Interviewer: How does a nanobody grip a surface where arginines and lysines crowd around exposed tyrosines and aliphatic side chains? That is the problem posed by this site on a bacterial HigB family toxin.

The target sequence is: MRIISNRALVEFAQTHPQAQSVLQGWRQVIEKNSFANWAQLKKTFNSVDKVADLAVFDVGGNKYRIIAYIRFEKQILYIKAVLTHSEYDKGAWKS

The starting nanobody is: DVQLVESGGGLVQPGGSLRLSCAASESLSNFYLMAWYRQGPGEQRELVAVIDLDGDTDYADSVKGRFTISRDNAKNMVYLLMSNLRPEDTAVYYCNRLFEEPWGQGTQVTVSS

Folding the sequences together gives this model.
Amino acid sequence: MRIISNRALVEFAQTHPQAQSVLQGWRQVIEKNSFANWAQLKKTFNSVDKVADLAVFDVGGNKYRIIAYIRFEKQILYIKAVLTHSEYDKGAWKS
Amino acid sequence: DVQLVESGGGLVQPGGSLRLSCAASESLSNFYLMAWYRQGPGEQRELVAVIDLDGDTDYADSVKGRFTISRDNAKNMVYLLMSNLRPEDTAVYYCNRLFEEPWGQGTQVTVSS
Repeated sequence: MRIISNRALVEFAQTHPQAQSVLQGWRQVIEKNSFANWAQLKKTFNSVDKVADLAVFDVGGNKYRIIAYIRFEKQILYIKAVLTHSEYDKGAWKS
Repeated sequence: DVQLVESGGGLVQPGGSLRLSCAASESLSNFYLMAWYRQGPGEQRELVAVIDLDGDTDYADSVKGRFTISRDNAKNMVYLLMSNLRPEDTAVYYCNRLFEEPWGQGTQVTVSS
């Protein structure tokens, strides 16, 4: 599955260096696989949550959230935001 | 609030070209994903093109090879170069951050002989 925008991961890791390995691990799993639908995605990412049209990935043992839109038919994932757990709880990413 | 103003629409013959512009009120370097959408008469708004901060792009199948999205972060501009236009490209075109609201007024593109 292709990721647009890898830059979102890189820039988050610049301000949160402890997230670097976790985000790159998540990236590699997404890029090495294809996921035909939500059920297949959830088999690999069992804590992934669907909020409206968005996928919410819990990475790094509940420390970080990746907010994405997934086009399964094109095998493309768009990163909307990368957040700490506290930033996610504030809800600004929903606007 | 971010203000996004679309311009450059108009009436064009089939096979013609137009360049749409989107002017932002603040630095585009804060926005990872910019997009063009369109809404034809009686249709739902559809995603046409996406561009990230690094210039990586994605297109709707209906416009791939004919449309080119670009961004100029220094000028706070997003562009859509439309080539080989067809009547089915007739729509109001909107610029926005991907998956964000509110929408601007858009710019009308009409392809008619």

Designer: It has to accommodate the charges while covering the nonpolar patches. All structures and outcomes here are computed predictions, with no experimental check. Numbering runs sequentially along each chain, not by an antibody scheme. Each step changes the binder and is compared with the baseline, the best design so far.

Interviewer: Take L33→G + L53→G. In CDR1, L33 touches the target's I4, and in CDR2, L53 lies against its R7.

Designer: The variant ranks worse, with no reliable placement on the target. Glycine removes the nonpolar side chains and loosens the backbone, and either effect could matter.

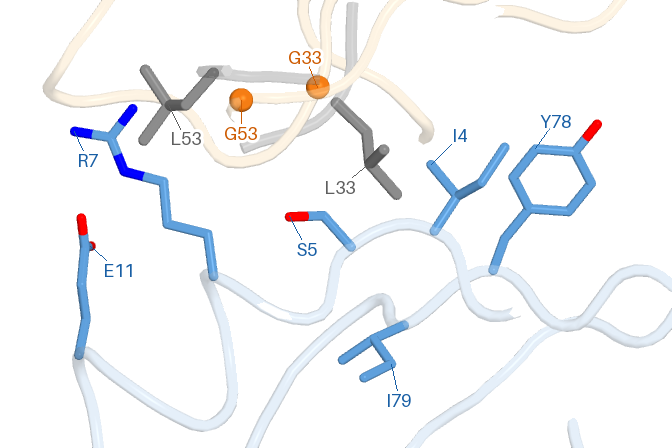
L33→G + L53→G near target I4, R7 and Y78, with old side chains gray, new ones orange and target residues blue. Only one of the repeated predictions is pictured each time, with dashes for its possible hydrogen bonds; only those that persist from model to model count as bonds in the text.

Interviewer: What about V50→Q + D58→E in CDR2? V50 touches target Y78. D58 forms a salt bridge with target K74, touches I76 and hydrogen-bonds to Y78.

Designer: That ranks worse, and the binding mode becomes uncertain. Glutamate keeps the charge, so its extra length or the polar glutamine may be at fault.

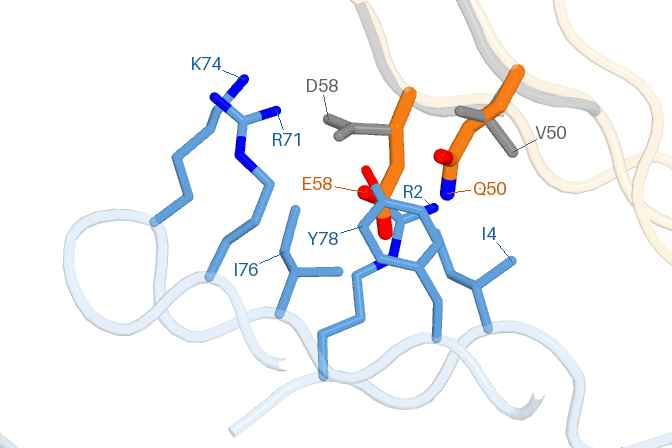
V50→Q + D58→E laid onto the baseline pose, near target K74, I76 and Y78.

Interviewer: And L98→I, where the CDR3 leucine rests against target Y78?

Designer: It ranks worse, without a dependable pose. Isoleucine branches closer to the backbone, which may fit this version of the loop poorly.

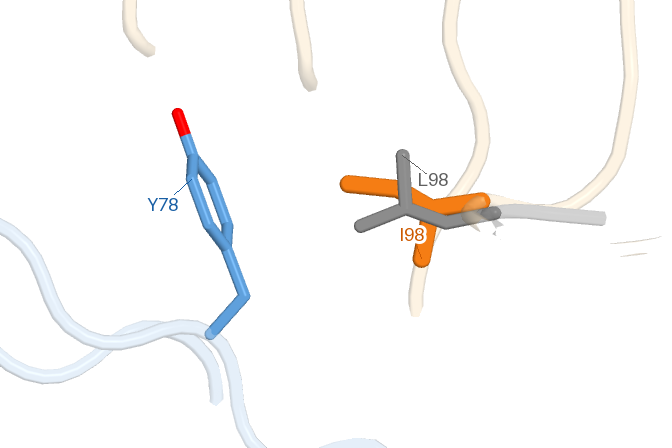
L98→I beside target Y78.

Interviewer: D54 in CDR2 makes a salt bridge with target R7. What does D54→N do?

Designer: The design ranks worse and its placement is unclear. Asparagine has a similar shape but no charge, suggesting that the attraction helps this baseline.

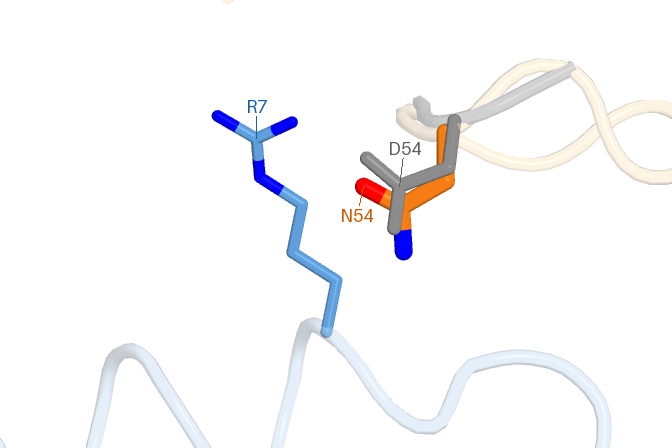
D54→N laid onto the baseline pose, beside target R7.

Interviewer: Nearby, D56 pairs with target R2. How does D56→S fare?

Designer: Worse, with no settled pose. Serine is short and neutral, so losing the salt bridge is a plausible cause.

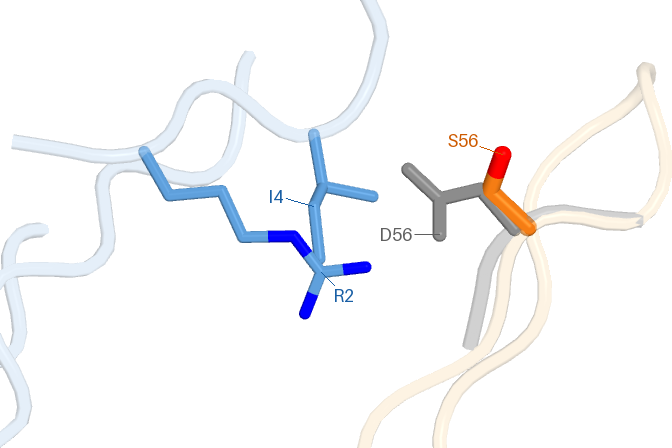
D56→S laid onto the baseline pose, near target R2 and I4.

Interviewer: Consider T57→I + E100→V. The backbone of T57 in CDR2 hydrogen-bonds to target R2, and E100 in CDR3 pairs with target K80.

Designer: The ranking is about level, so the baseline stays. I57 has no consistent partner, while V100 touches target S95. The K80 salt bridge seems dispensable, perhaps offset by the new contact.

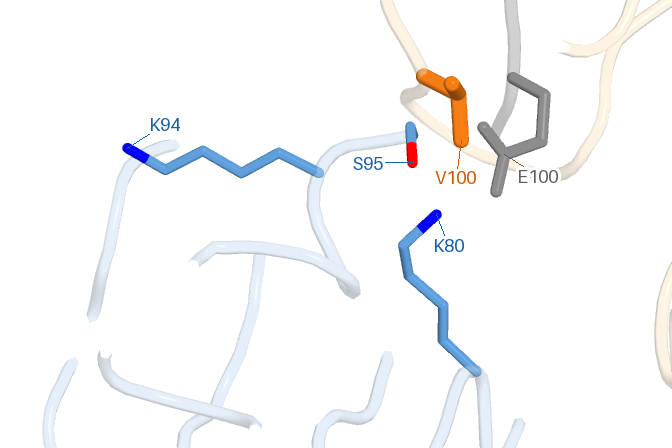
E100→V near target K80, K94 and S95.

Interviewer: What of D54→N + Y59→S? Besides the bridge from D54 to target R7, this involves Y59 in CDR2, whose backbone bonds to target K74.

Designer: The pair ranks worse and finds no clear position. D54→N already does that alone, so we learn little about the serine.

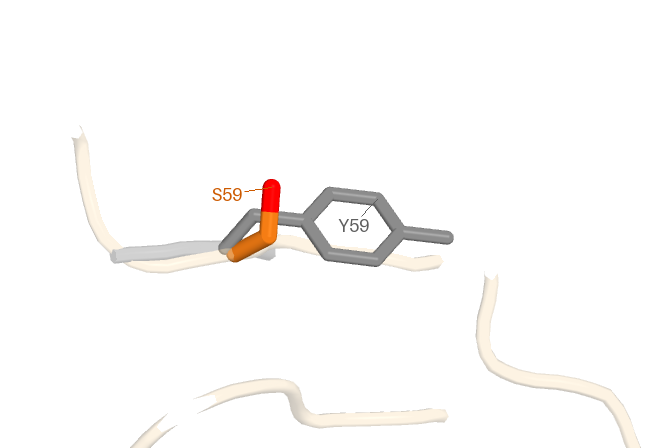
Y59→S laid onto the baseline pose, with no target residue close enough to draw.

Interviewer: In CDR1, take Y32→S + L33→N. Y32 lies against target A8 and E11, hydrogen-bonding to the latter, and L33 meets I4.

Designer: This ranks worse, leaving the pose in doubt. Smaller polar groups probably cover that surface less well, though their separate effects are unknown.

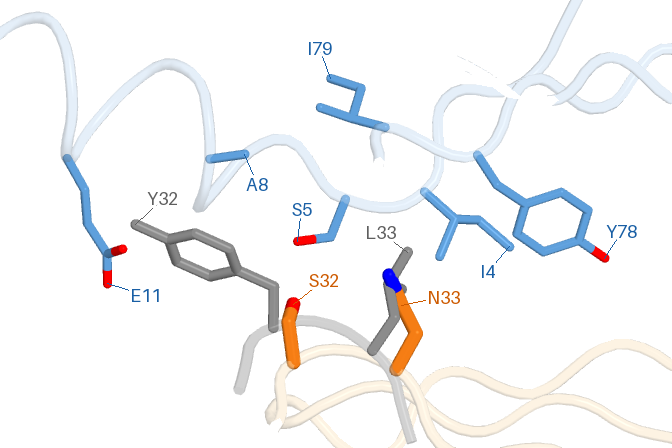
Y32→S + L33→N near target I4, A8 and E11.

Interviewer: And D58→L + Y59→L, two residues that both reach target K74?

Designer: The result ranks worse, with no trustworthy arrangement. Leucine could keep the backbone bond at 59, but it cannot supply the salt bridge at 58, which makes that change the likelier cause.

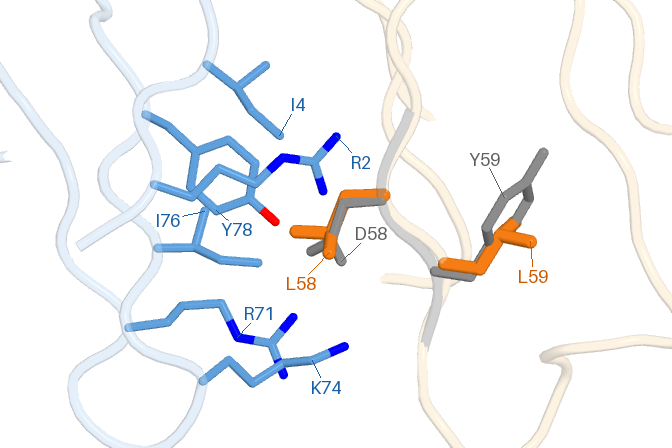
D58→L + Y59→L laid onto the baseline pose, near target K74, I76 and Y78.

Interviewer: How about D54→G + D58→Y, at the aspartates paired with target R7 and K74?

Designer: It ranks worse, and no convincing complex emerges. Removing both negative charges probably weakens the predicted attraction to this basic surface.

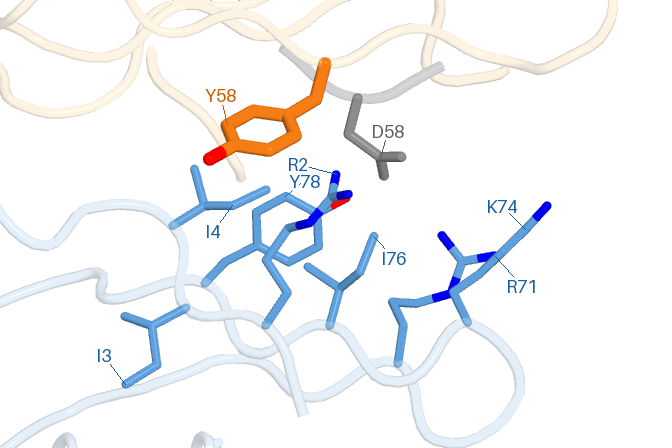
D58→Y near target R71, K74 and Y78.

Interviewer: F99 in CDR3 sits against target Y69. What happens with F99→S?

Designer: It ranks better and becomes the baseline. S99 hydrogen-bonds to the target's D53 and touches its L54. Elsewhere, binder L47 in the framework meets target Y69, binder L33 reaches I79, and the backbone of binder R97 bonds to K80, while D58 loses touch with target I76. Removing the bulky ring seems to let the nanobody settle differently.

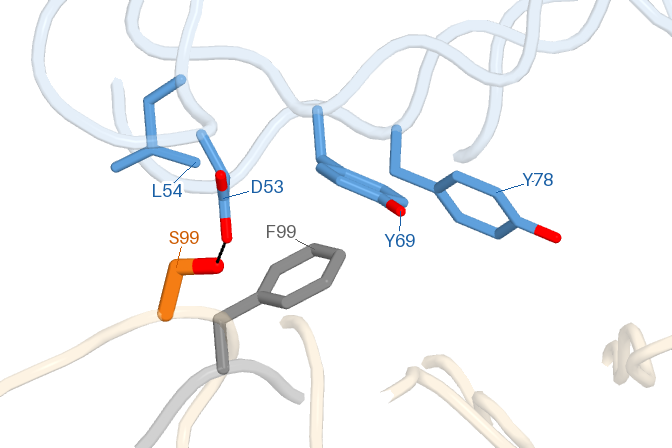
F99→S near target D53, L54 and Y69.

Interviewer: Now Y32→W + R97→V. Y32 contacts target R7, A8 and E11. R97 in CDR3 bonds through its backbone to target K80, close to that like charge, and also bonds to the backbone of S95.

Designer: The combination ranks far worse and lacks a credible pose. Tryptophan has no hydroxyl to offer E11, and valine's side chain cannot hydrogen-bond. Either loss might be responsible.

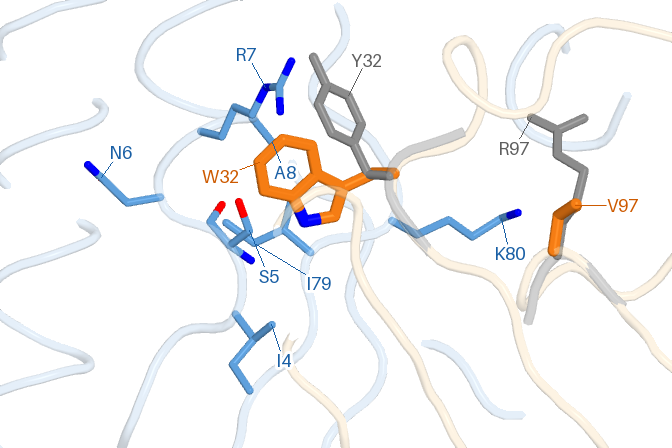
Y32→W + R97→V laid onto the baseline pose, near target R7, A8 and K80.

Interviewer: What about L98→I + E100→L? L98 now touches target Y69, while E100 pairs with K80 and lies against K94 and S95.

Designer: This ranks better, and both changes carry forward. I98 keeps the Y69 contact and gains a backbone bond to K80 as R97 loses its own. L100 nestles against target A52, L54 and K94, bonding to K94 backbone to backbone. Leucine plausibly suits that nonpolar patch, but neither change is tested alone on this baseline.

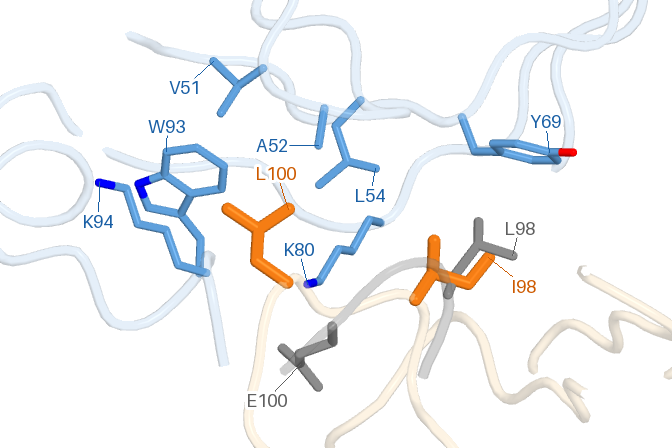
L98→I + E100→L near target A52, L54, Y69, K80 and K94.

Interviewer: Binder R97 still bonds to the backbone of target S95. How does R97→D turn out?

Designer: Far worse in the ranking. D97 does form a salt bridge with target K80, but the bond to S95 disappears, and binder S99 loses contact with S95 too. Arginine's long reach may hold the target's C-terminus in a way that neither aspartate nor valine can.

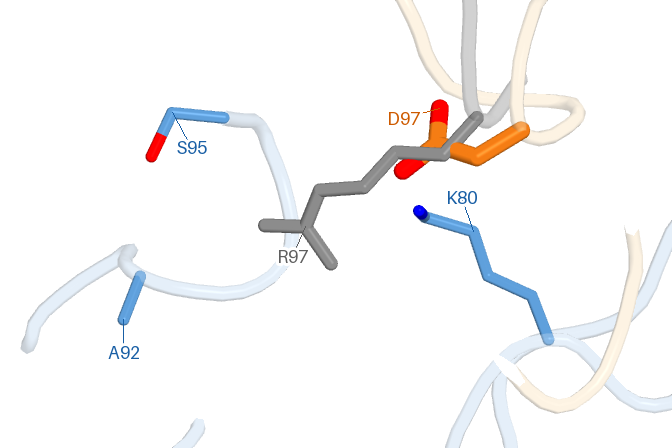
R97→D near target K80, A92 and S95.

Interviewer: Take L53→V + D54→S, where both binder residues meet target R7, D54 through its salt bridge.

Designer: The ranking hardly moves, and the baseline stands. V53 still touches R7, S54 only grazes target S5, and binder Y32 loses its R7 contact. The bridge is evidently not always needed. The remodelled CDR3 may compensate, though serine might also fit better than the earlier replacements.

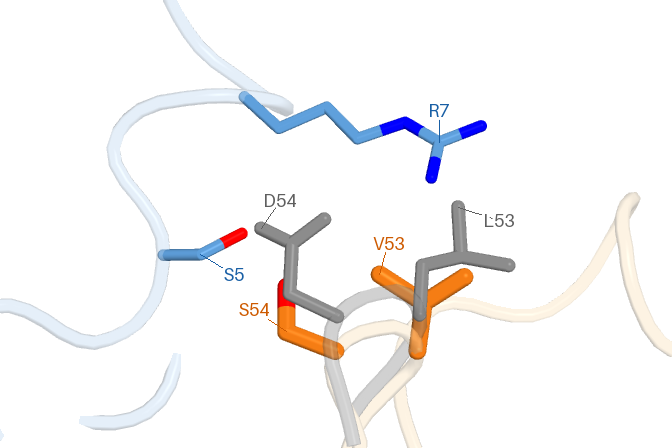
L53→V + D54→S near target S5 and R7.

Interviewer: And D52→E + I98→L? D52 in CDR2 touches target I4, while I98 meets Y69 and bonds to K80.

Designer: Together they rank better, giving a new baseline. E52 reaches target Y78 as well as I4, and L98 adds target L54 to the existing contacts. Binder V50 shifts from Y78 to Y69, and D56 hydrogen-bonds to Y78. Binder Y32 now lies against K80 instead of R7 and E11, though it keeps its hydrogen bond to E11. Longer reach at 52 and leucine's shape at 98 could both help.

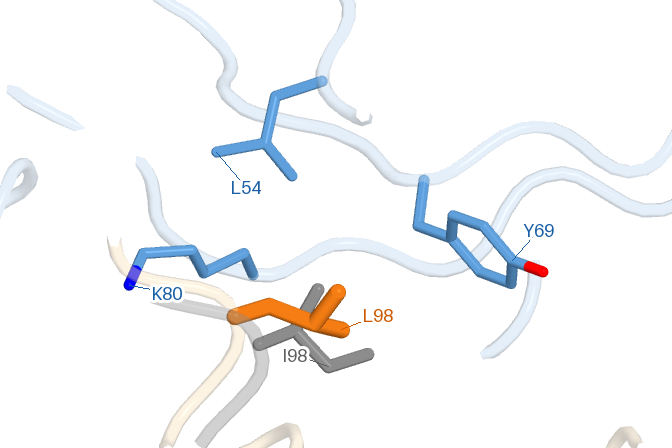
I98→L near target L54, Y69 and K80.

Interviewer: What of L98→Y + L100→P? L98 touches target L54 and Y69 and bonds to K80. L100 touches V51 and K94, with a backbone bond to K94.

Designer: That ranks far worse, with no well-defined pose. Proline stiffens the loop and has no backbone hydrogen to donate, while tyrosine may be too large. Their effects cannot be separated.

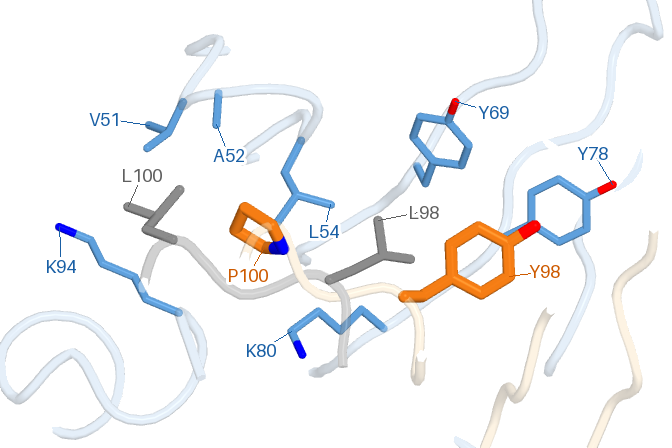
L98→Y + L100→P near target V51, L54, Y69 and K94.

Interviewer: D58 now pairs with target R71 and K74, hydrogen-bonds to Y69 and touches Y78. What does D58→L do?

Designer: Its ranking is far worse, and the placement becomes unreliable. This single change points to a need for a short carboxylate, consistent with the earlier variants carrying glutamate, leucine or tyrosine here.

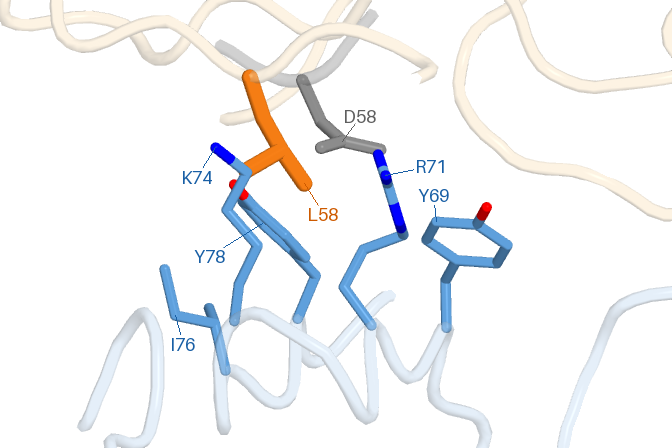
D58→L near target Y69, R71, K74 and Y78.

Interviewer: Which design comes out best overall?

Designer: The one with D52→E + F99→S + E100→L, and position 98 back at leucine. It ranks far better than the start, with a moderately confident predicted interface.

Its sequence is: DVQLVESGGGLVQPGGSLRLSCAASESLSNFYLMAWYRQGPGEQRELVAVIELDGDTDYADSVKGRFTISRDNAKNMVYLLMSNLRPEDTAVYYCNRLSLEPWGQGTQVTVSS

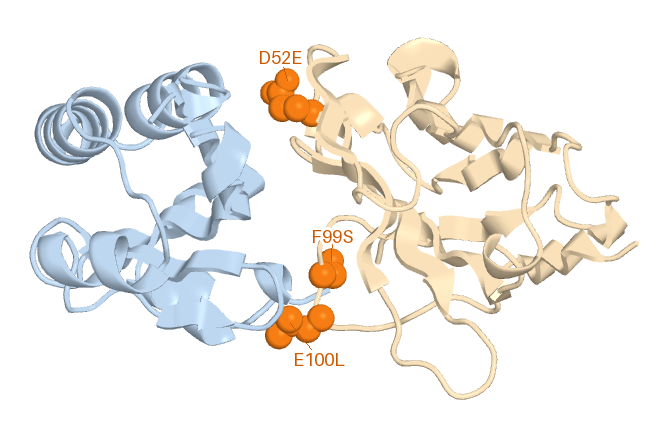
The final complex, with the target pale blue, the binder pale orange and side chains that differ from the start as orange spheres.

Interviewer: So what does this target want from a binder?

Designer: The predictions favor an acidic CDR2, above all aspartate at 58 facing target R71 and K74. Aspartate at 56 and glutamate at 52 lie by target I4 and Y78, while the bridge from 54 to R7 appears more negotiable. In CDR1, they favor keeping Y32 and L33, although those are only tested in paired changes.

In CDR3, they favor arginine at 97 reaching the target's C-terminal backbone, a small polar residue at 99, and leucines at 98 and 100. These cover target L54, Y69 and V51 while their backbones bond to K80 and K94.

They argue against a bulky ring at 99, replacing D58, stripping the leucines at 33 and 53 to glycine, and combining tyrosine at 98 with proline at 100. Nor does every lysine call for an acid: pairing with target K80 is expendable at 100 and comes with a large predicted loss at 97.